Scientist: How does a nanobody grip a surface that mixes small hydrophobic patches with charges of both signs? Our target is large ribosomal subunit protein eL18 from Thermoprotei.

The target sequence is: MRRVVTTNETMIETLRLLRSKAREKPVWGRVAELLSRPARRRPQVNLSKINRYASDGDFIIVPGKVLGTGKLNKKVTVAAFTFSAKAAQQITSAGGRILTLRDAVNEVQDYTKVKVLV

The starting nanobody is: DVQLQESGGGLVQAGGSLRLSCAASGSDSFLFIMGWWRQAPGKEREFVARIIARVQTTLADSVKGRFTISIDSAENTLALQMNRLKPEDTAVYYCFAEGDYYYWGQGTQVTVSS

Structure prediction before any mutation:
Amino acid sequence: MRRVVTTNETMIETLRLLRSKAREKPVWGRVAELLSRPARRRPQVNLSKINRYASDGDFIIVPGKVLGTGKLNKKVTVAAFTFSAKAAQQITSAGGRILTLRDAVNEVQDYTKVKVLV
Amino acid sequence: DVQLQESGGGLVQAGGSLRLSCAASGSDSFLFIMGWWRQAPGKEREFVARIIARVQTTLADSVKGRFTISIDSAENTLALQMNRLKPEDTAVYYCFAEGDYYYWGQGTQVTVSS
Repeated sequence: MRRVVTTNETMIETLRLLRSKAREKPVWGRVAELLSRPARRRPQVNLSKINRYASDGDFIIVPGKVLGTGKLNKKVTVAAFTFSAKAAQQITSAGGRILTLRDAVNEVQDYTKVKVLV
Repeated sequence: DVQLQESGGGLVQAGGSLRLSCAASGSDSFLFIMGWWRQAPGKEREFVARIIARVQTTLADSVKGRFTISIDSAENTLALQMNRLKPEDTAVYYCFAEGDYYYWGQGTQVTVSS
């Protein structure tokens, strides 16, 4: 298990929650592992990649930042640690939703729709 | 370091309206979430409303349809428009922000008389 050393309170609390849920749903443990990487190695996923891999109604998890490059024309729920303003606006404009990773832990109901993008 | 300053609280008759403001000053990498919580006498602090990434709002069920949360990017000011106020909305309202850290304002009193 990789040790996380950070002063970012929001990151610490997010990782704590994700790890506490990993026993129930292992996907949260994978998300925590990816999120805990040094900043230069954390996932950054743009809208083009989300559009390519997602289907309408999917629940997309990005254990890092969602970037606003590209276009999104699918209605998806996207949970991430953070979003650029452009990414957040395009996701909501396409009829989708944005969530924090902490919110996502409590909102996912159908885990067969979950896709982790890196 | 960020400081949050609420304003706009006061006394209002039931059915009336009130607009709260929260000004954010100081520096943090960015405030990803901003919102409002409230605490009535003898009760725990409860969620009222928030904005994620300046675009997506969430409101507590008890205030949906009556309250609106917004942010003024020109003034970096969070607002809570409260319509059709009820006596049970009486509480101290706290501005909240989340960036690298969690930040709380000092609170502003809202009192709704019947």

Colleague: It has to cover the nonpolar parts while finding partners for any polar groups it buries. The structures and binding changes here all come from computation, not laboratory measurement. Numbering is sequential along each chain, not by an antibody scheme.

Scientist: Each mutant builds on the incumbent, the best design so far. Does I33S improve binding?

Colleague: No, predicted binding is far worse. Ile33, in the binder's CDR1 loop, only grazes target Thr100 and Arg102, yet with serine the binder cannot be placed reliably. Such light contacts don't explain the loss.

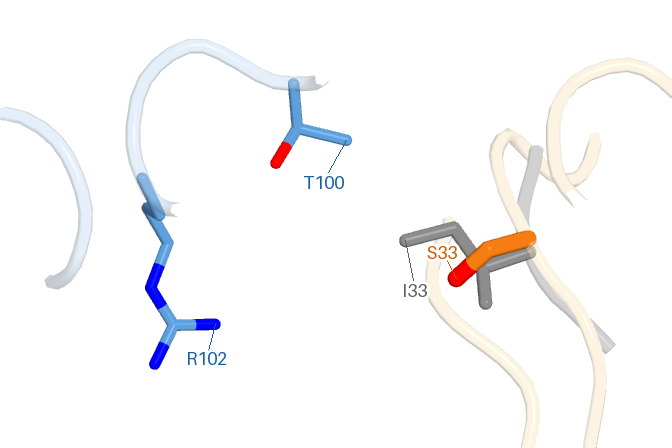
I33S beside target Thr100 and Arg102, with the old side chain gray, the new one orange and target residues blue. Each close-up shows one of several predicted models, with close polar atoms joined by dashes; only those that persist from model to model count as bonds in the text.

Scientist: Suppose F32L/Q56R were present. Would this be a poorer binder?

Colleague: Yes, it is predicted to be far poorer. Binder Phe32 rests against target Thr82 and Phe83. Gln56, in CDR2, meets target Thr92, Arg97 and Ile98, hydrogen-bonding to the Ile98 backbone. The mutant has no dependable binding arrangement, and this pair alone cannot apportion blame.

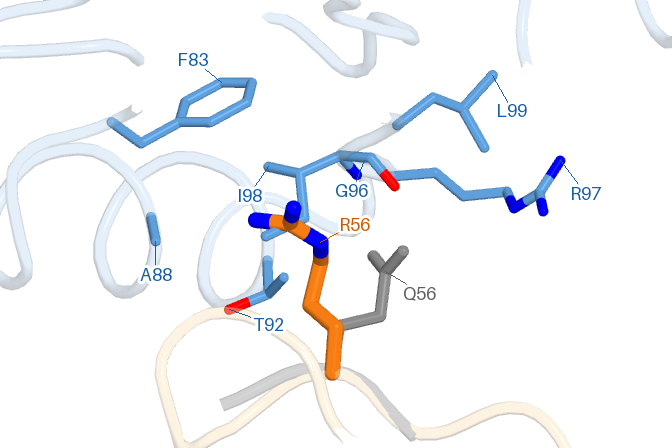
Q56R laid onto the earlier pose, among target Phe83, Ala88, Thr92 and Gly96 to Leu99.

Scientist: Up, down or flat: how does E98Q affect binding?

Colleague: Sharply down, in the prediction. Glu98, in CDR3, lies against target Thr10 and forms a salt bridge with target Arg102. Glutamine loses the bridge and only brushes Thr10. The binder shifts: its Phe30 gains target Ala85, while its Phe32 and Gln56 lose contacts. Since the two side chains are similar in size, charge probably matters.

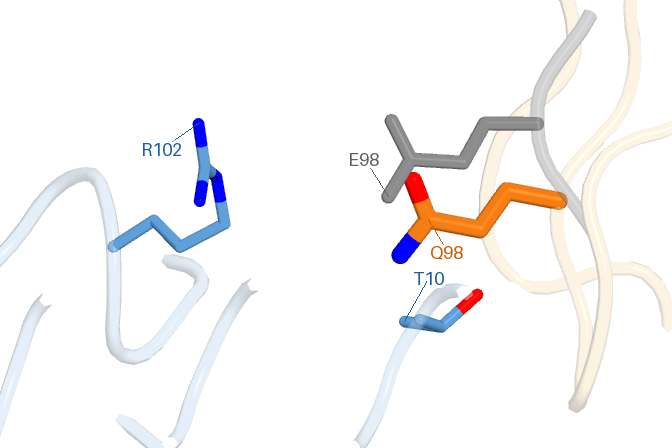
E98Q beside target Thr10 and Arg102.

Scientist: Tell me whether I33R affects binding.

Colleague: It seems to: predicted binding weakens greatly, and no trustworthy complex emerges. Arginine might be repelled by target Arg102, but uncharged serine fails too, suggesting that isoleucine itself supplies something, perhaps support for the loop.

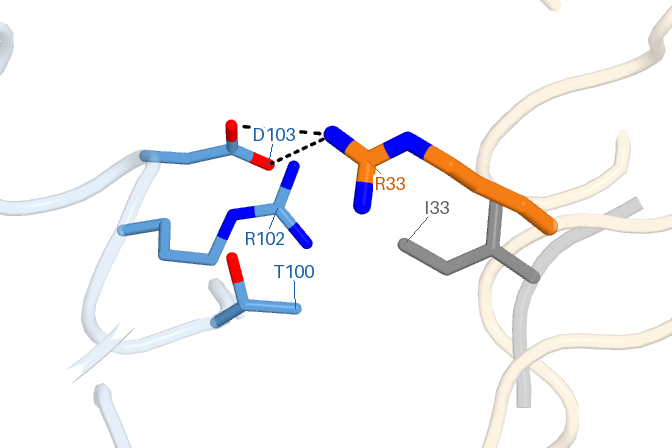
I33R near target Thr100, Arg102 and Asp103.

Scientist: Does D100N improve binding?

Colleague: No, it is predicted to be roughly neutral. Asp100, in CDR3, hydrogen-bonds to target Asn8 and pairs its backbone with those of target Glu9 and Thr10. Asparagine instead leans on target Thr7. The contacts don't explain why that exchange costs so little. Asp100 stays.

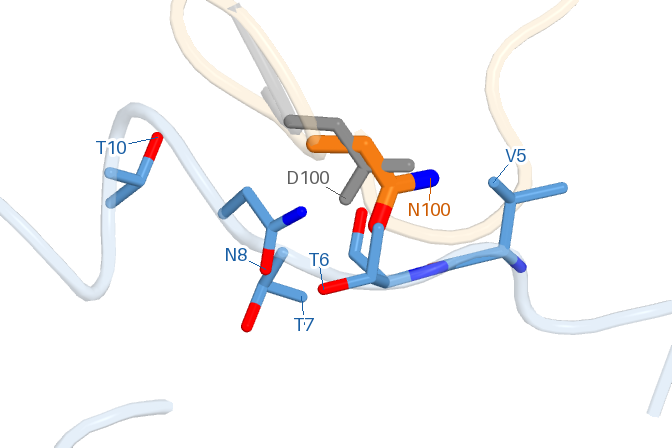
D100N beside target Val5 to Asn8 and Thr10.

Scientist: Suppose R50A were present. Would binding suffer?

Colleague: Yes, severely, as modelled. Arg50, in CDR2, forms a salt bridge with target Asp103. Alanine has neither the reach nor the charge for it, which may be why the binder's placement becomes uncertain.

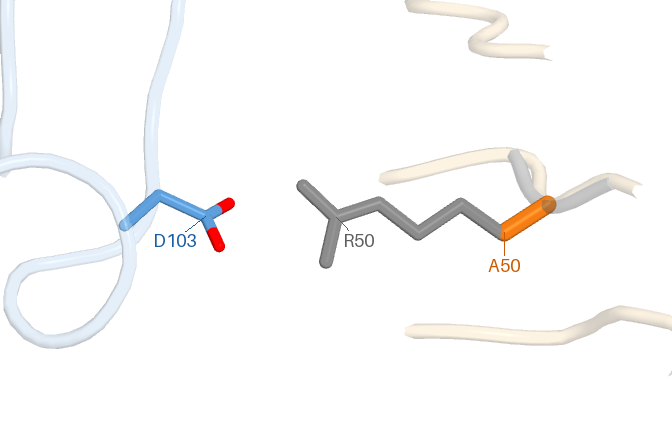
R50A laid onto the earlier pose, opposite target Asp103.

Scientist: Up, down or flat for F30I/V55T?

Colleague: Down, by prediction. Binder Phe30 skims target Thr82, while isoleucine finds no lasting contact. Binder Val55 sits against target Ala88, while the more polar threonine only brushes it and neighbouring Gln89 and Thr92. Binder Gln56 also loses target Arg97, and binder Asp100 its hydrogen bond to target Asn8. Either substitution could be responsible.

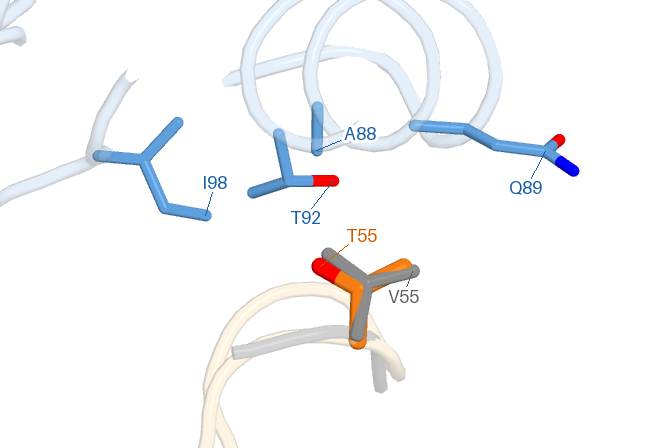
V55T near target Ala88, Gln89, Thr92 and Ile98.

Scientist: Tell me whether Y102D affects binding.

Colleague: It seems to: computed binding is much weaker. Tyr102, in CDR3, lies against target Glu9 and Glu13, its backbone hydrogen-bonding to Glu9. Aspartate gives no reliable complex, plausibly because it brings negative charge to an already acidic helix.

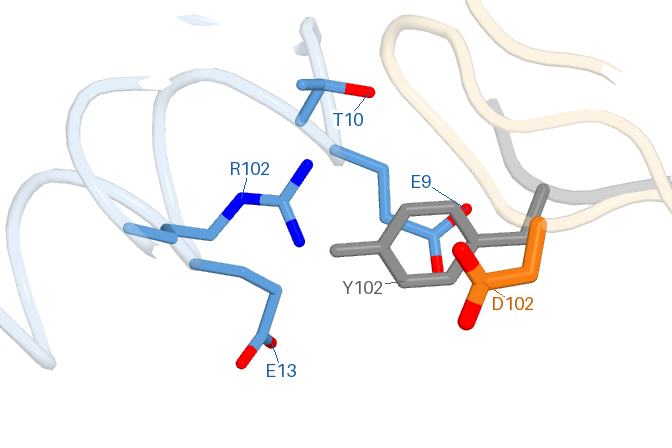
Y102D laid onto the earlier pose, with target Glu9, Thr10, Glu13 and Arg102.

Scientist: Does R50Y/I52L improve binding?

Colleague: No, it is expected to make binding far worse. Binder Arg50 pairs with target Asp103 and binder Ile52 touches target Ile98, but the mutant has no convincing fit. Given R50A, I suspect the lost salt bridge, though the pair doesn't isolate it.

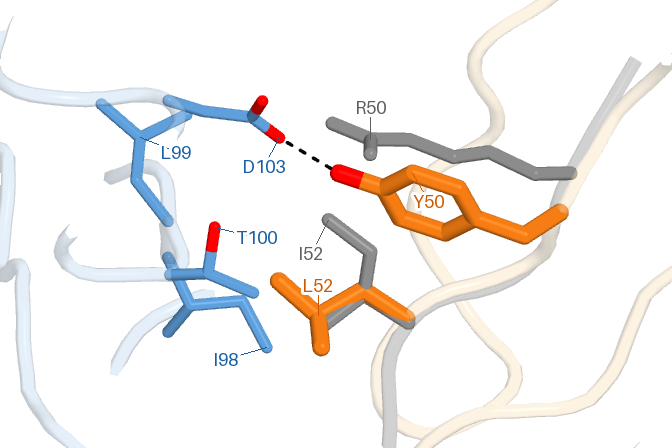
R50Y/I52L beside target Ile98, Leu99, Thr100 and Asp103.

Scientist: With R50G, would this become a poorer binder?

Colleague: Yes, a far poorer one in the prediction, with no clear placement. Glycine might loosen the backbone, but the simpler inference is what it shares with alanine and tyrosine: no positive charge for target Asp103.

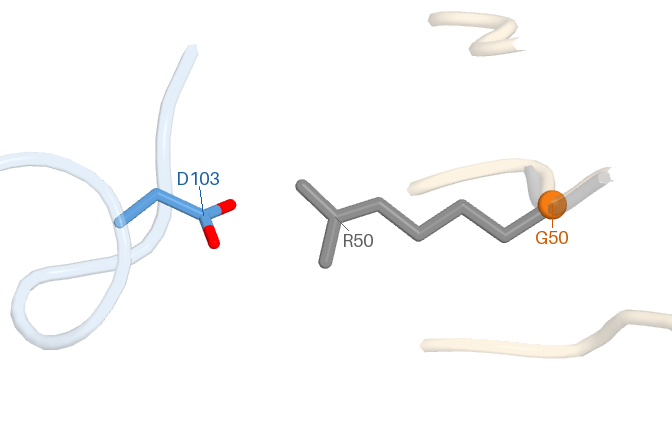
R50G laid onto the earlier pose, opposite target Asp103.

Scientist: Up, down or flat for I33A?

Colleague: Far down, as computed. The light touch on target Thr100 and Arg102 gives way to an uncertain complex. Alanine, serine and arginine all fail, so isoleucine's branched hydrophobic bulk may help shape the binder's own surface.

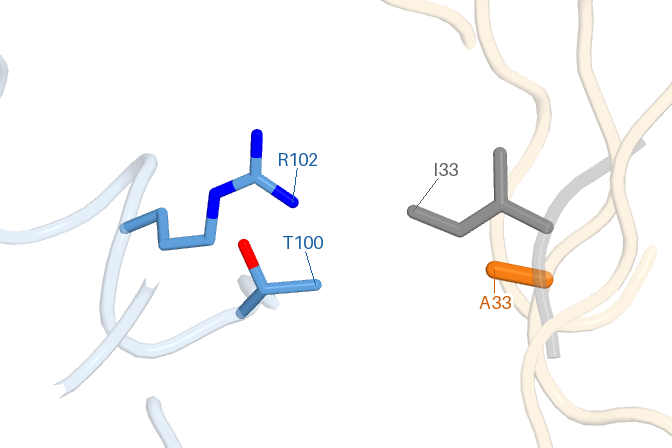
I33A beside target Thr100 and Arg102.

Scientist: Tell me whether E98P affects binding.

Colleague: Apparently so: predicted binding falls steeply, and the binder finds no definite position. Proline may distort CDR3 near target Thr10 and, like glutamine, cannot form the salt bridge to target Arg102.

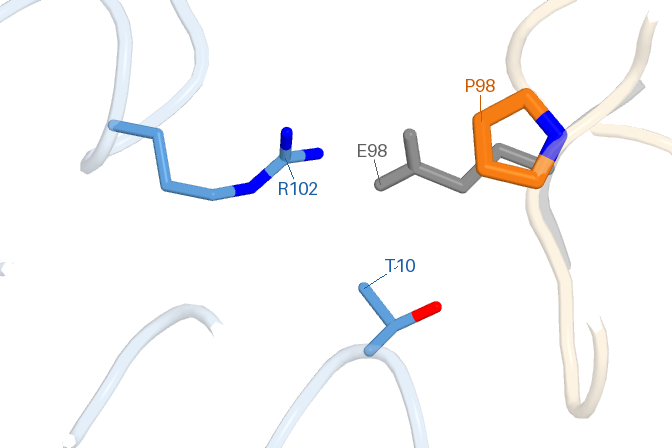
E98P laid onto the earlier pose, with target Thr10 and Arg102.

Scientist: Does Q56R alone improve binding?

Colleague: No, modelled binding is far worse, without a credible arrangement. Glutamine fits against target Thr92 and Arg97 while bonding to the target's Ile98 backbone. Arginine may be too long, or repelled by Arg97. This substitution could by itself account for the F32L/Q56R result.

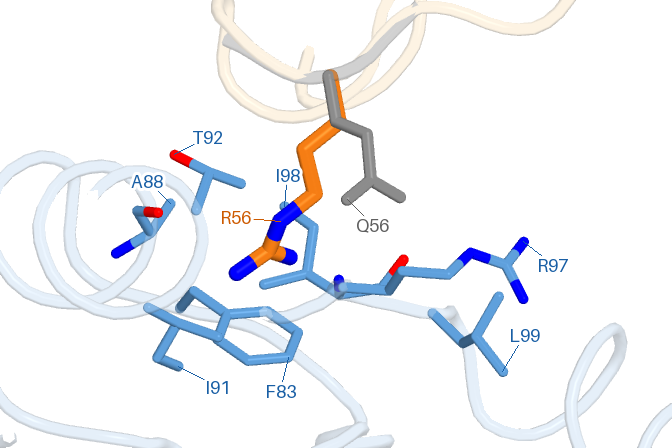
Q56R laid onto the earlier pose, among target Phe83, Ala88, Ile91, Thr92 and Arg97 to Leu99.

Scientist: Suppose Y101N were present. Would this be a poorer binder?

Colleague: No, a better one, by prediction. Tyr101, in CDR3, only skims target Thr7, Glu9 and Thr10. Asparagine settles against Glu9 and hydrogen-bonds to its backbone, while binder Val55 gains target Gln89. A small amide probably suits the exposed backbone at the start of this helix. This mutant replaces the starting design as the incumbent.

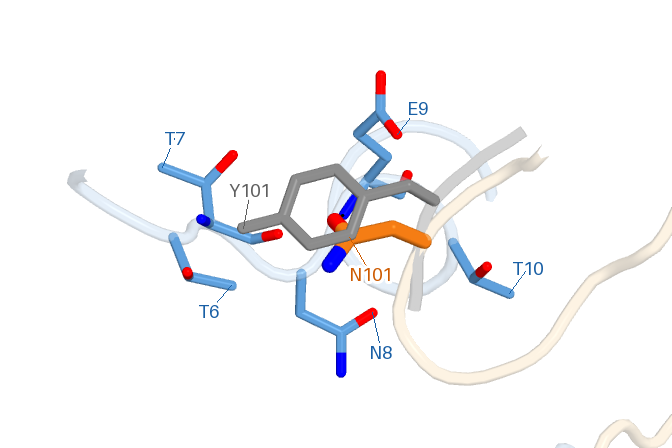
Y101N beside target Thr6 to Thr10.

Scientist: Up, down or flat when Y102K is added?

Colleague: Flat, as modelled. Lysine keeps the backbone hydrogen bond to target Glu9 but trades tyrosine's packing for a salt bridge with target Glu13. It also approaches the like charge of target Arg102. Binder Glu98 gains a hydrogen bond to target Thr10 but nears acidic Glu13. Gains and costs may cancel, and the incumbent stays.

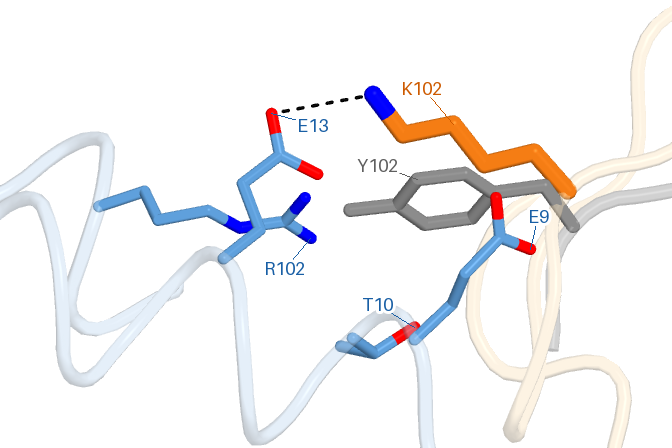
Y102K among target Glu9, Thr10, Glu13 and Arg102.

Scientist: Tell me whether I52L/Y102K affects binding.

Colleague: It seems to: predicted binding improves. Where binder Ile52 meets only target Ile98, leucine extends along that strand to Leu99 and Thr100. Binder Lys102 behaves much as before, now also resting against target Glu9. Since Y102K alone is neutral, leucine's differently branched shape probably supplies the gain, at least alongside lysine. Both substitutions carry forward.

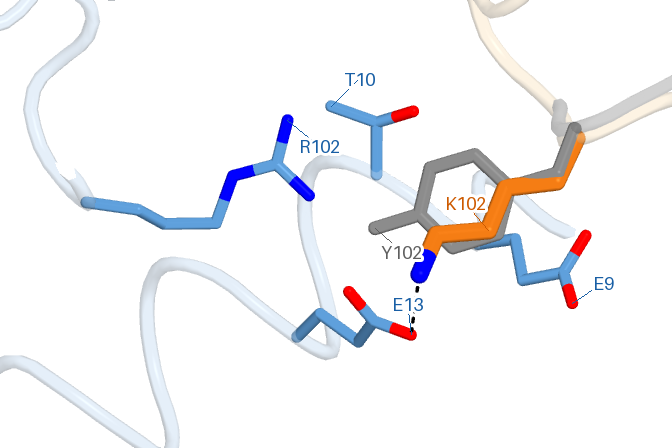
Y102K in the double mutant, among target Glu9, Thr10, Glu13 and Arg102.

Scientist: Does R50K/E98M improve binding?

Colleague: No, predicted binding is far worse. Lysine keeps the bridge to target Asp103. Methionine still touches target Thr10 but loses the hydrogen bond to it and the bridge to target Arg102. Binder Leu52, Gln56 and Asn101 shed contacts, though binder Phe30 gains target Ala85. Losing the acid fits the earlier failures at that position, but lysine may contribute.

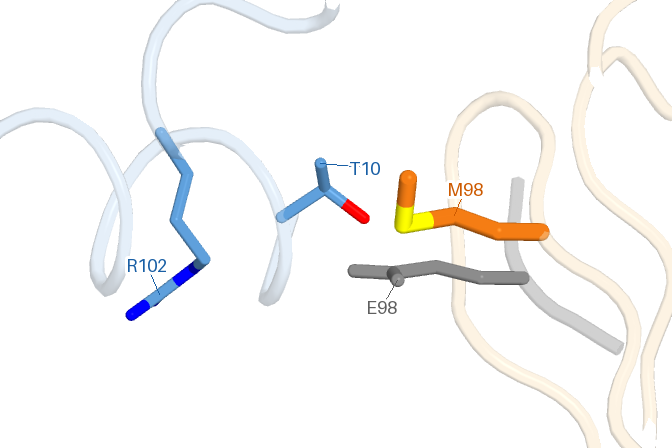
E98M beside target Thr10 and Arg102.

Scientist: Suppose the incumbent carried F32L. Would it bind more poorly?

Colleague: No, it is predicted to bind better. In this incumbent, binder Phe32 lies against target Thr10, whereas leucine sits against target Thr82. The smaller hydrophobic side chain may fit more comfortably, though the swapped contact doesn't settle why. F32L is kept, showing that a substitution from a failed pair can help in another setting.

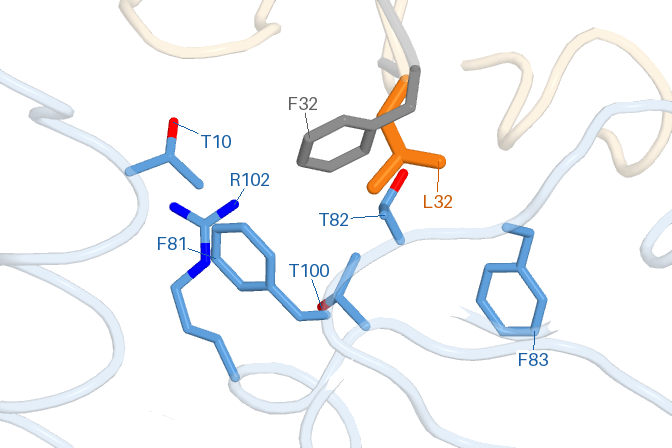
F32L among target Thr10, Phe81 to Phe83, Thr100 and Arg102.

Scientist: Which design is best overall?

Colleague: The one carrying F32L/I52L/Y101N/Y102K. Its modelled interface is confident, and its predicted binding is far better than the starting nanobody's.

Its sequence is: DVQLQESGGGLVQAGGSLRLSCAASGSDSFLLIMGWWRQAPGKEREFVARILARVQTTLADSVKGRFTISIDSAENTLALQMNRLKPEDTAVYYCFAEGDNKYWGQGTQVTVSS

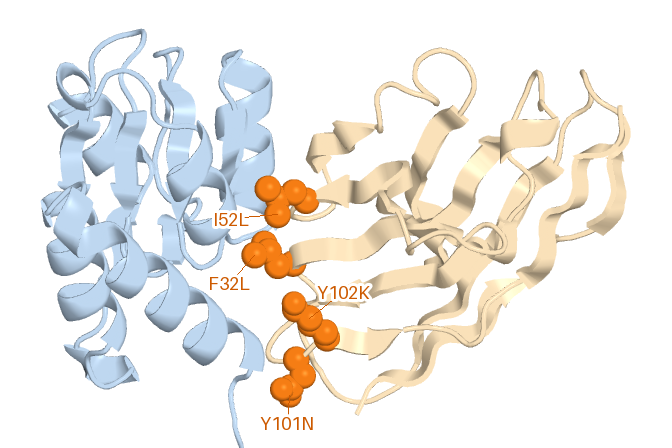
The whole final complex, with the target pale blue, the binder pale orange and side chains that differ from the start as orange spheres.

Scientist: So what does this target want from a binder?

Colleague: The predictions favor complementary charges, with binder Arg50 facing target Asp103 and binder Glu98 facing target Arg102. They favor amides that reach the target's backbone, from binder Gln56 to target Ile98 and from binder Asn101 to target Glu9. They also favor medium-sized hydrophobic side chains: binder Leu32 against target Thr82, binder Leu52 along target Ile98 and Leu99, and probably binder Val55 against target Ala88 and Gln89.

Binder position 100 tolerates asparagine in the starting design, and position 102 accepts tyrosine or lysine. On the binder, the predictions argue against aspartate at 102, arginine at 56, removing the charge at 50 or 98, and replacing Ile33 with something small or charged, however lightly it touches the target.